Designing a nanobody against a mycobacterial dihydrodiol dehydrogenase

How does a binder grip a site made of β-strands and loops, where small greasy patches lie among arginines? It must cover the hydrophobic side chains, satisfy exposed backbone groups and accommodate positive charge. The target is dihydrodiol dehydrogenase from Mycobacterium sp. 1081908.1, possibly just one domain of it. Every structure and outcome here is a computational prediction, and none comes from an assay.

Target: MNERITIANEFTEVVVQRVDTRNGSRLLISAPKTGRSISLDALEIEALTRQNTRTLAAMVGNPDGPLLPDEGEA

Starting nanobody: QVQLQESGGGLEQAGDSLRLSCAASGLIFRDYSMGWFRQAPGKEREFVAYIIIAVGLTYYTNSVKGRFTISRDNAKNTVYLQMNSLKPEDTAVYYCARAPLDVNWRNAEEYDYWGQGTQVTVSS

Backbone model:
Amino acid sequence: MNERITIANEFTEVVVQRVDTRNGSRLLISAPKTGRSISLDALEIEALTRQNTRTLAAMVGNPDGPLLPDEGEA
Amino acid sequence: QVQLQESGGGLEQAGDSLRLSCAASGLIFRDYSMGWFRQAPGKEREFVAYIIIAVGLTYYTNSVKGRFTISRDNAKNTVYLQMNSLKPEDTAVYYCARAPLDVNWRNAEEYDYWGQGTQVTVSS
């Protein structure tokens, strides 16, 4: 049931998979080239549907970290 | 409280195989990821292998691909590192570590619990 989906282009590859945890299902997104992964719950995934092309472009343009720093970094 | 304990290290000849184990206690294993790191004398701790426990997705540093295999047994809360075709440059203290799913899995700083380490020595 937890099928792996690979989405790739000439620059990168991501592996997407559902993970069933005790607190519900999450979407796991792994980027092997950069060594990063993230898991999103349903509310976080829904929030993506409200974003636009400018927000996504800003994220792609800042590949070294999150757009908003962790609160402990100030 | 979370504790990780490595075992299975030892002295081997080049070309031999060895299997390391990492037993976890005090945690719900399947909601996390686990990694193996190694540290040779005088060197920085380096990433070896990574697994996402719930789904079995694995990644490796290039120097061990095809020789090492990370796996897990969720019933025993244990992660394994099968090391085949050992080389003298594999000599190091091997550590297992736990991380949340939102990490750069190559960065040791993102792992929140570490084992004590087990020595692997490979002679030519």

Numbering runs sequentially along each chain, without an antibody scheme. Mutations are always in the nanobody, and each variant is built on and compared with the baseline, the best design so far.

1. Y50 in CDR2 grazes the target's S37, to which L101 in CDR3 makes a backbone hydrogen bond. Can Y50R with L101N be regarded as beneficial? No, the pair is predicted to be detrimental. No reliable pose emerges, so the cause is unclear.

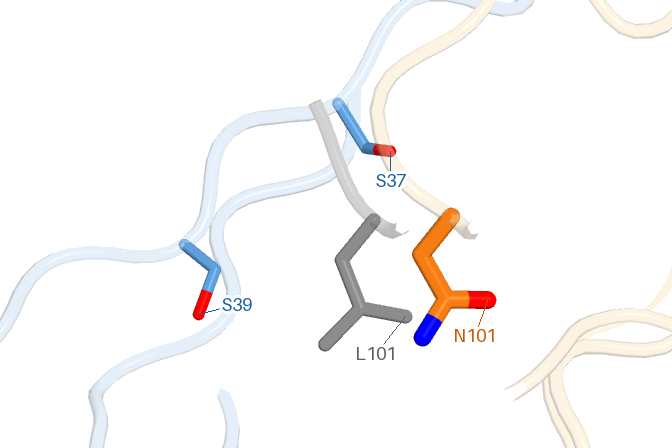
L101N near target S37 and S39, with the old side chain gray, the new one orange and target residues blue. In every panel, a dashed line is a polar contact in that particular model; some don't hold up in repeat predictions, and the text doesn't count them.

2. Y59 rests on the target's S30 and P32, while D102 lies against target I38 and hydrogen-bonds to the S39 backbone. What do Y59M and D102G do to the complex? They weaken it in the model, leaving its geometry uncertain. Losing either the ring or the carboxylate could be responsible.

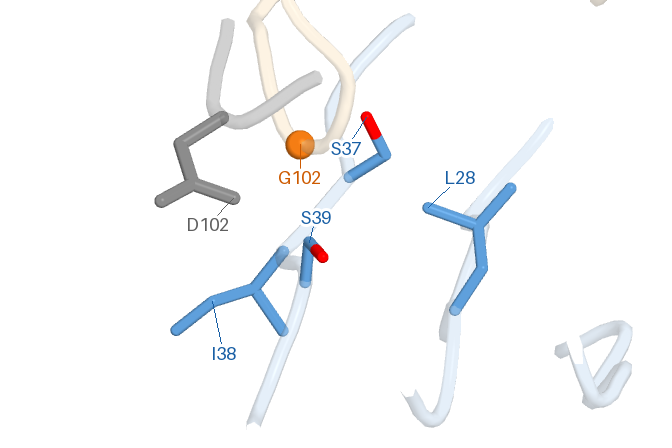
D102G near target S37, I38 and S39.

3. G56 brushes the target's R4, D102 holds target I38 and S39, and N104 leans on target R36. Is G56D with D102V and N104Q a gain-of-affinity combination? No, predicted affinity falls. The pose is unresolved, though valine cannot make aspartate's side-chain hydrogen bond.

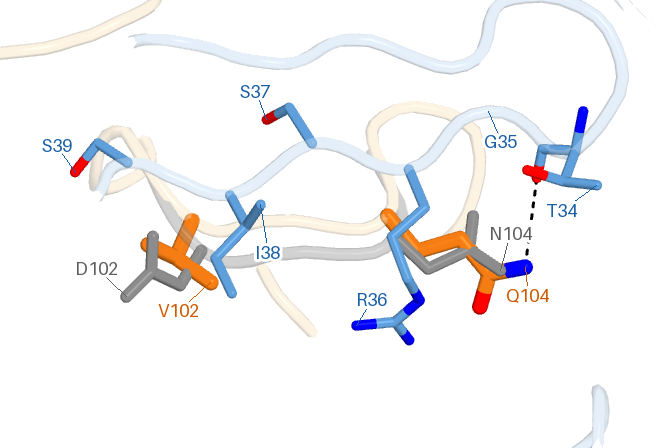
D102V and N104Q near target R36, I38 and S39.

4. I52 touches the target's L28, and L101 and V103 bond through their backbones to target S37. Does the I52Y, L101I, V103Y variant retain, exceed or fall short of baseline binding? It is predicted to fall short, without a dependable pose. Two added rings may crowd the strands.

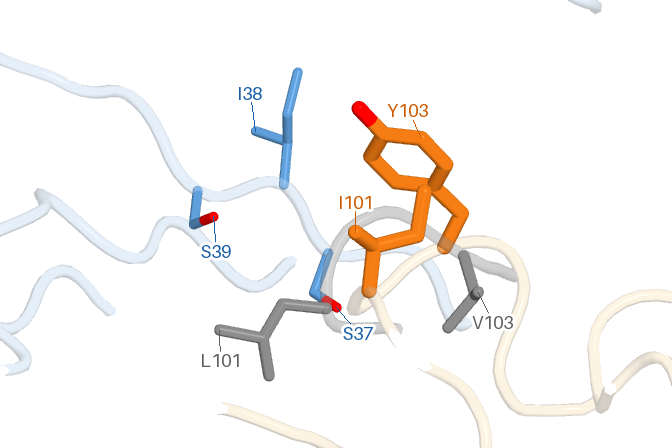
V103Y and L101I, overlaid on the baseline pose, near target S37, I38 and S39.

5. R30 bonds to the target's D20 backbone but sits near the like-charged target R22; D102 and V103 line target S37 to S39. Do R30D, D102N and V103I do anything to binding? Yes, they are expected to weaken it. No trustworthy pose appears, and any relief of repulsion seems insufficient.

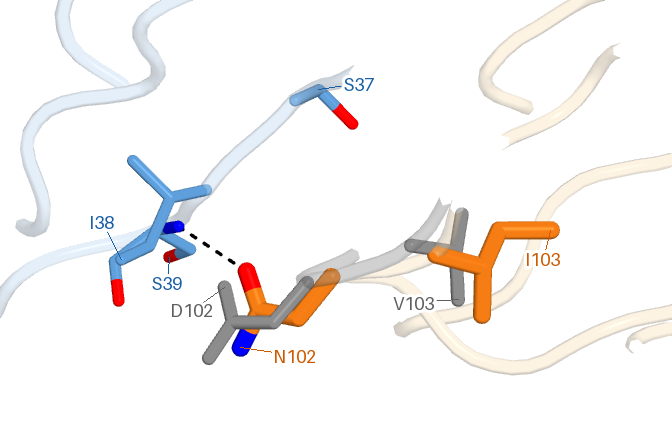
D102N and V103I near target S37, I38 and S39.

6. I28, V103 and N104 meet the target's R22, S37 and R36, respectively. Does binding get worse or better with I28E, V103Q and N104Y? Worse, the prediction suggests. With no settled pose, no single mutation can be blamed.

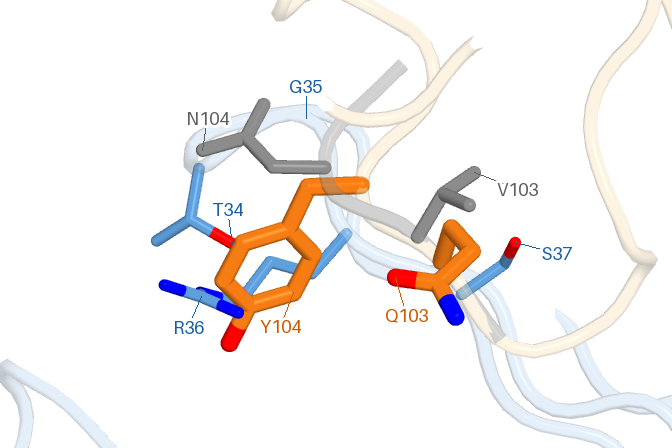
N104Y and V103Q, overlaid on the baseline pose, near target R36 and S37.

7. I28 in CDR1 lies against the target's R22, and P100 in CDR3 has no lasting target contact. Are I28N and P100G beneficial? Yes, greatly so in the model, and both enter the baseline. N28 adds a hydrogen bond to target R22. Elsewhere, Y59 bonds to target S30, L101 pairs with the target's I38 backbone and E110 forms a salt bridge with target R36, though D31 leaves target T21. The amide plausibly suits arginine, and glycine may let CDR3 settle, but their shares cannot be separated.

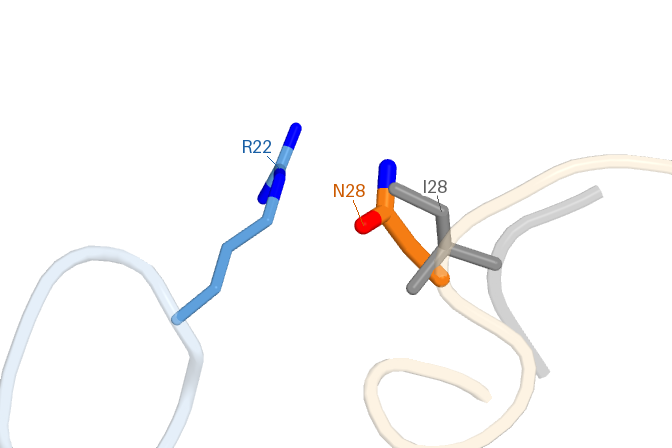
I28N beside target R22.

8. Y50 and G56 only skim the target's S37 and R4, respectively. What do Y50F and G56D do to the strength of the complex? They strengthen it, as computed, and both are kept. F50 has no steady contact, the D56 backbone bonds to target R4, and D31 returns to target T21. An acid near arginine may help, although G56D also belonged to losing variant 3.

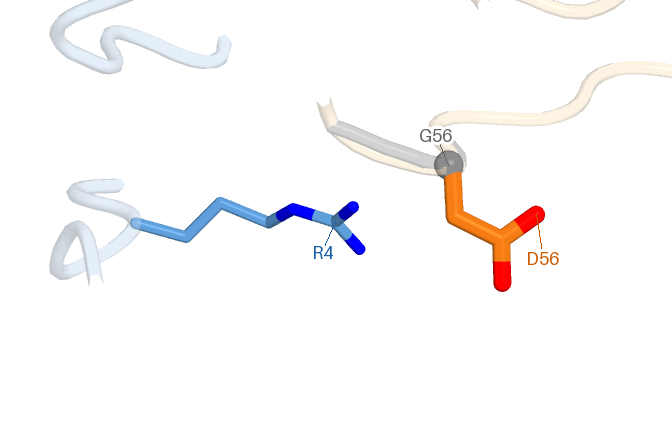
G56D beside target R4.

9. D31 rests on the target's T21, and E110 pairs with target R36. Are D31E and E110S gain-of-affinity mutations? No, together they reduce predicted affinity. E31 reaches the target's R22 backbone, but the salt bridge disappears and V55, L57 and Y59 each lose a contact. That loosening of CDR2 may outweigh the gains.

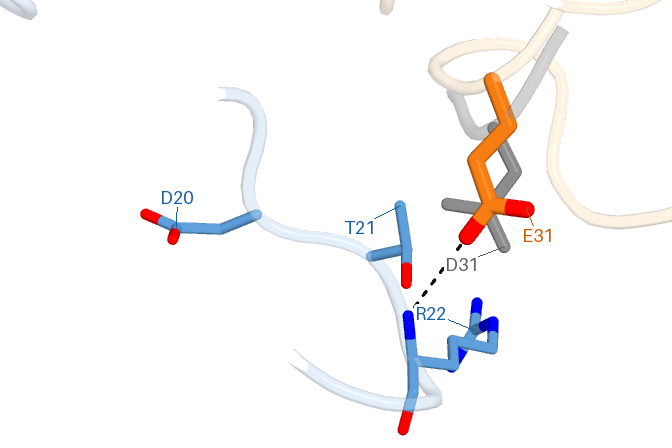
D31E near target D20, T21 and R22.

10. I52 touches the target's L28 and L57 its R4; V55 covers target Q17 and V19 and makes a backbone bond to R4. How does the I52Y, V55N, L57E variant compare with the baseline? Its predicted binding falls far short, with no credible pose. Polar replacements may suit this partly greasy face poorly.

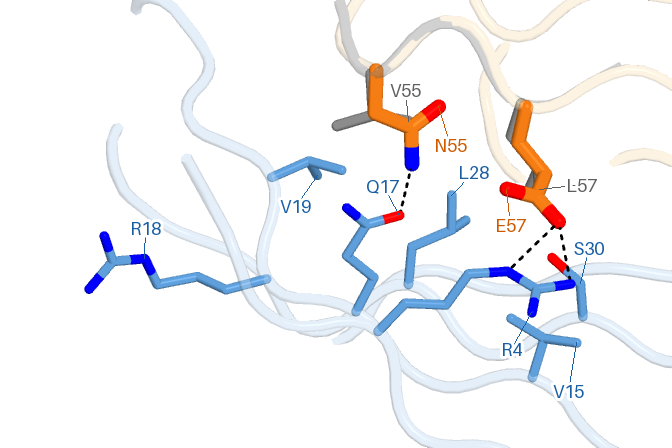
V55N and L57E near target R4, V15, Q17 and V19.

11. V55 and D56 both make backbone bonds to the target's R4. Do V55L and D56L affect binding at all? Yes, they weaken it sharply in the prediction. The pose is undetermined; extra bulk or the lost charge could be at fault.

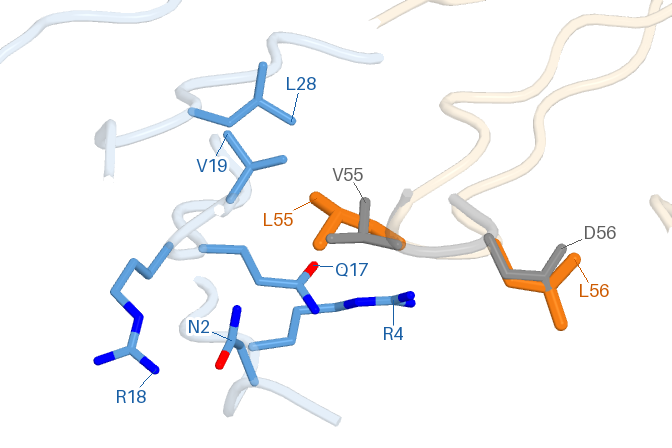
V55L and D56L near target R4, Q17 and V19.

12. V55 sits on the target's Q17 and V19, while D102 hydrogen-bonds to both backbone and side chain of target S39. Is binding worse or better with V55Y and D102V? Much worse, by the model, which finds no convincing pose. Crowding and lost hydrogen bonds are both plausible causes.

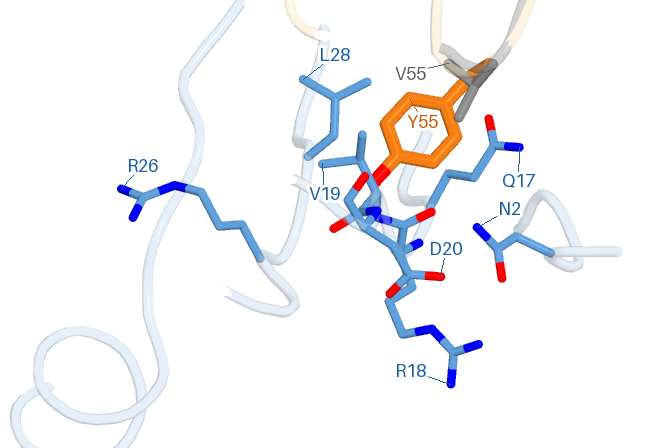
V55Y, overlaid on the baseline pose, near target Q17, V19 and L28.

13. D56 bonds to the target's R4, and L101 bonds to target S37 and I38 while resting on S39. Can D56N with L101A be considered beneficial? No, it is predicted to be highly detrimental. No firm pose shows whether the missing charge or the shortened side chain matters more.

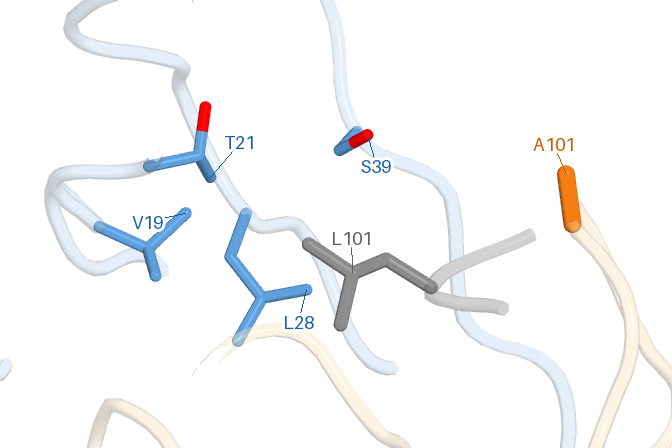
L101A, overlaid on the baseline pose, near target V19, L28 and S39.

14. V55 contacts the target's R4, Q17 and V19, and L57 leans on that same R4. What do V55H and L57W do to the complex? They weaken it greatly, as modelled. H55 bonds to the target's R18 backbone, and W57 spreads from target R4 across V15 to Q17, L28 and S30. Yet position 55 loses its bond to R4 and Y59 stops packing on target S30, so the rings may displace a better fit.

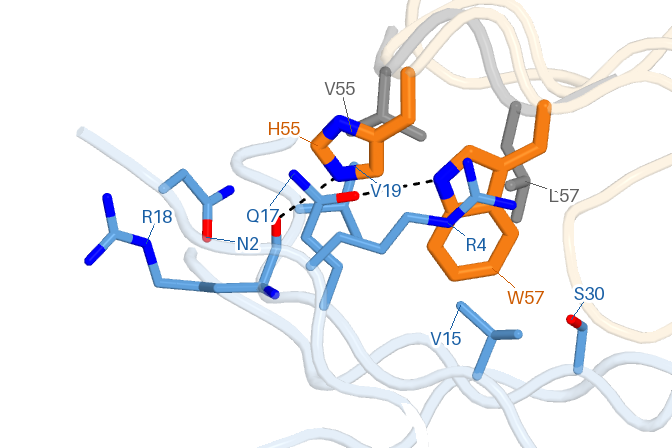
V55H and L57W near target R4, V15, Q17 and R18.

15. R30 now has no steady contact, I52 touches the target's L28, and N104 grazes target T34 to R36. Is R30S with I52V and N104Y a gain-of-affinity combination? Yes, predicted affinity improves, and all three join the baseline. The new serine stays free, V52 still meets target L28, and Y104 lies against target R36. A ring on arginine may contribute, though N104Y was also in losing variant 6. The gain comes despite losing E110's salt bridge and hydrogen bonds from Y59 and L101.

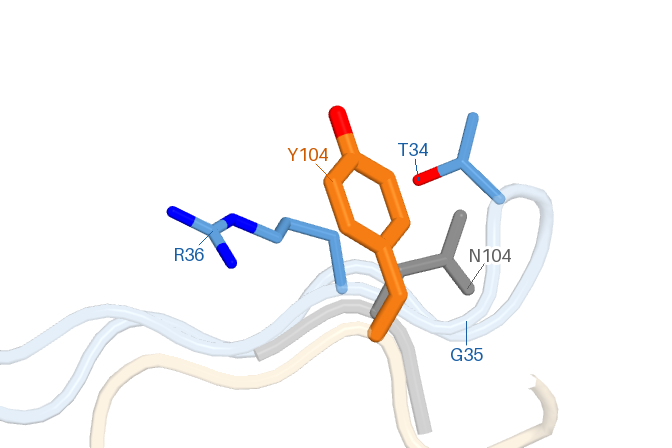
N104Y near target T34, G35 and R36.

16. Y59 covers the target's S30 and P32, and Y104 its R36. Does the Y59D, Y104H variant retain baseline binding? No, it is predicted to fall far short. H104 adds a hydrogen bond to target R36, but D59 scarcely reaches target P32, and V55, L57 and R106 lose contacts. Removing the ring at 59 may unseat CDR2.

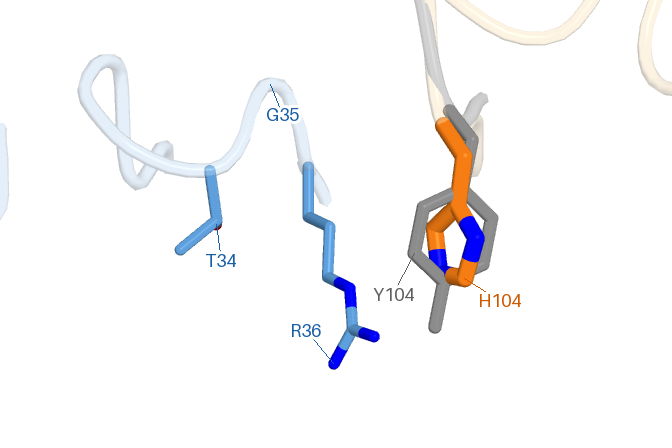
Y104H near target T34, G35 and R36.

17. V52 meets the target's L28, and D102 holds target I38 and S39. Do V52P and D102S change binding? Yes, they are expected to weaken it severely. Both keep their packing, but S102 lacks the bonds to target S39 and V55 releases target R4. New contacts elsewhere apparently cannot compensate.

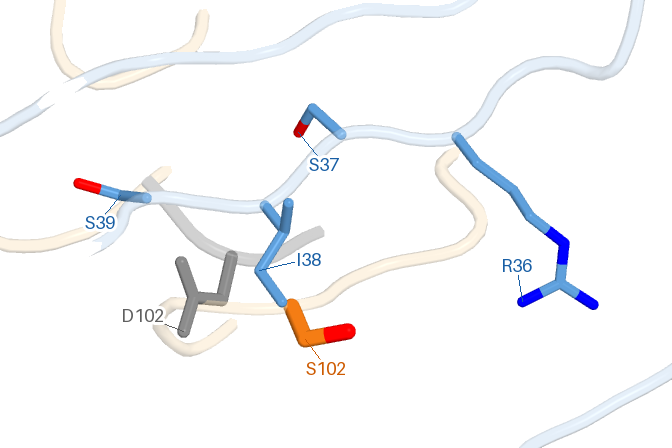
D102S near target S37, I38 and S39.

18. Y32 has no steady contact, while V55 and L57 cover the target's R4, Q17 and V19. Does binding get worse or better with Y32A, V55F and L57V? Far worse, the model suggests, with no reliable pose. Phenylalanine may be too large at 55, but it is not tested alone.

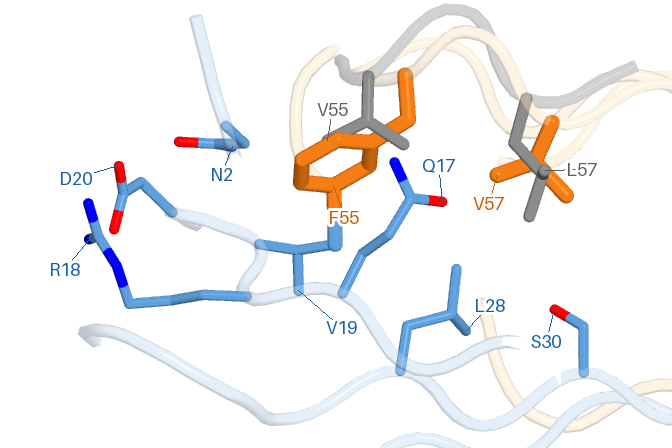
V55F and L57V near target Q17, V19 and L28.

19. Y32 lies clear of the target, L57 touches target R4, and Y104 touches target R36. Are Y32F, L57F and Y104M beneficial? No, they are predicted to be detrimental. M104 stays on target R36, but F57 shifts to target V15 and S30, while V55 loses its bond to target R4 and Y59 its packing on S30. As with tryptophan, a ring at 57 may disturb its neighbors.

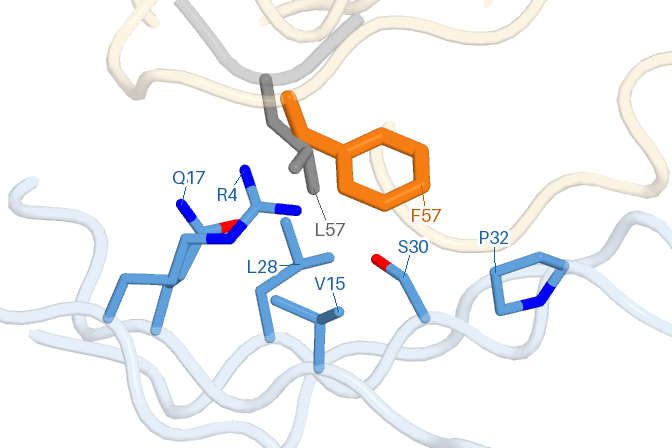
L57F near target R4, V15 and S30.

The best design overall is variant 15, carrying I28N, R30S, Y50F, I52V, G56D, P100G and N104Y. It is predicted to bind far better than the start, with moderate confidence in its interface.

Final nanobody: QVQLQESGGGLEQAGDSLRLSCAASGLNFSDYSMGWFRQAPGKEREFVAFIVIAVDLTYYTNSVKGRFTISRDNAKNTVYLQMNSLKPEDTAVYYCARAGLDVYWRNAEEYDYWGQGTQVTVSS

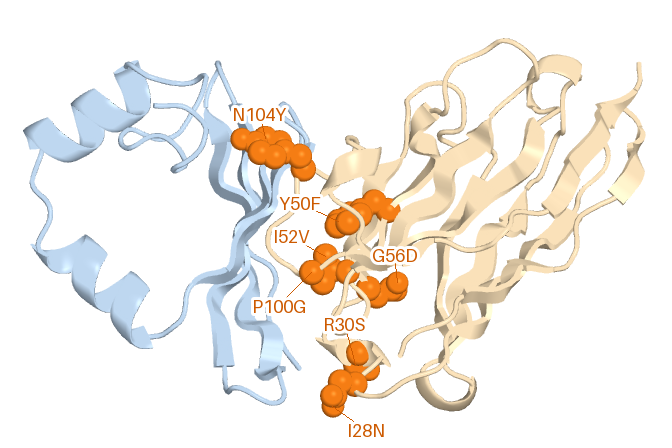
The final complex, with target pale blue, binder pale orange and side chains that differ from the start as orange spheres.

What does this target want from a binder? The predictions favor a CDR3 that follows the target's G35 to S39: leucine at 101, aspartate at 102 to hydrogen-bond with target S39, and V103 and W105 pairing backbone to backbone. W105 and R106, never mutated, hold the target loop around P32. In CDR2 they favor compact aliphatic side chains at 52, 55 and 57, against target L28, V19 and R4, and tyrosine at 59 over target S30 and P32. The target's R22, R4 and R36 appear suited by an amide at 28, an acid at 56 and an aromatic ring at 104, respectively, with glycine at 100 possibly easing the fit.

The predictions disfavor rings at 55 or 57, replacing D102, Y59 or L101, and adding contacts at the expense of those with target R4. Since every variant combines mutations, each single-position preference remains an inference.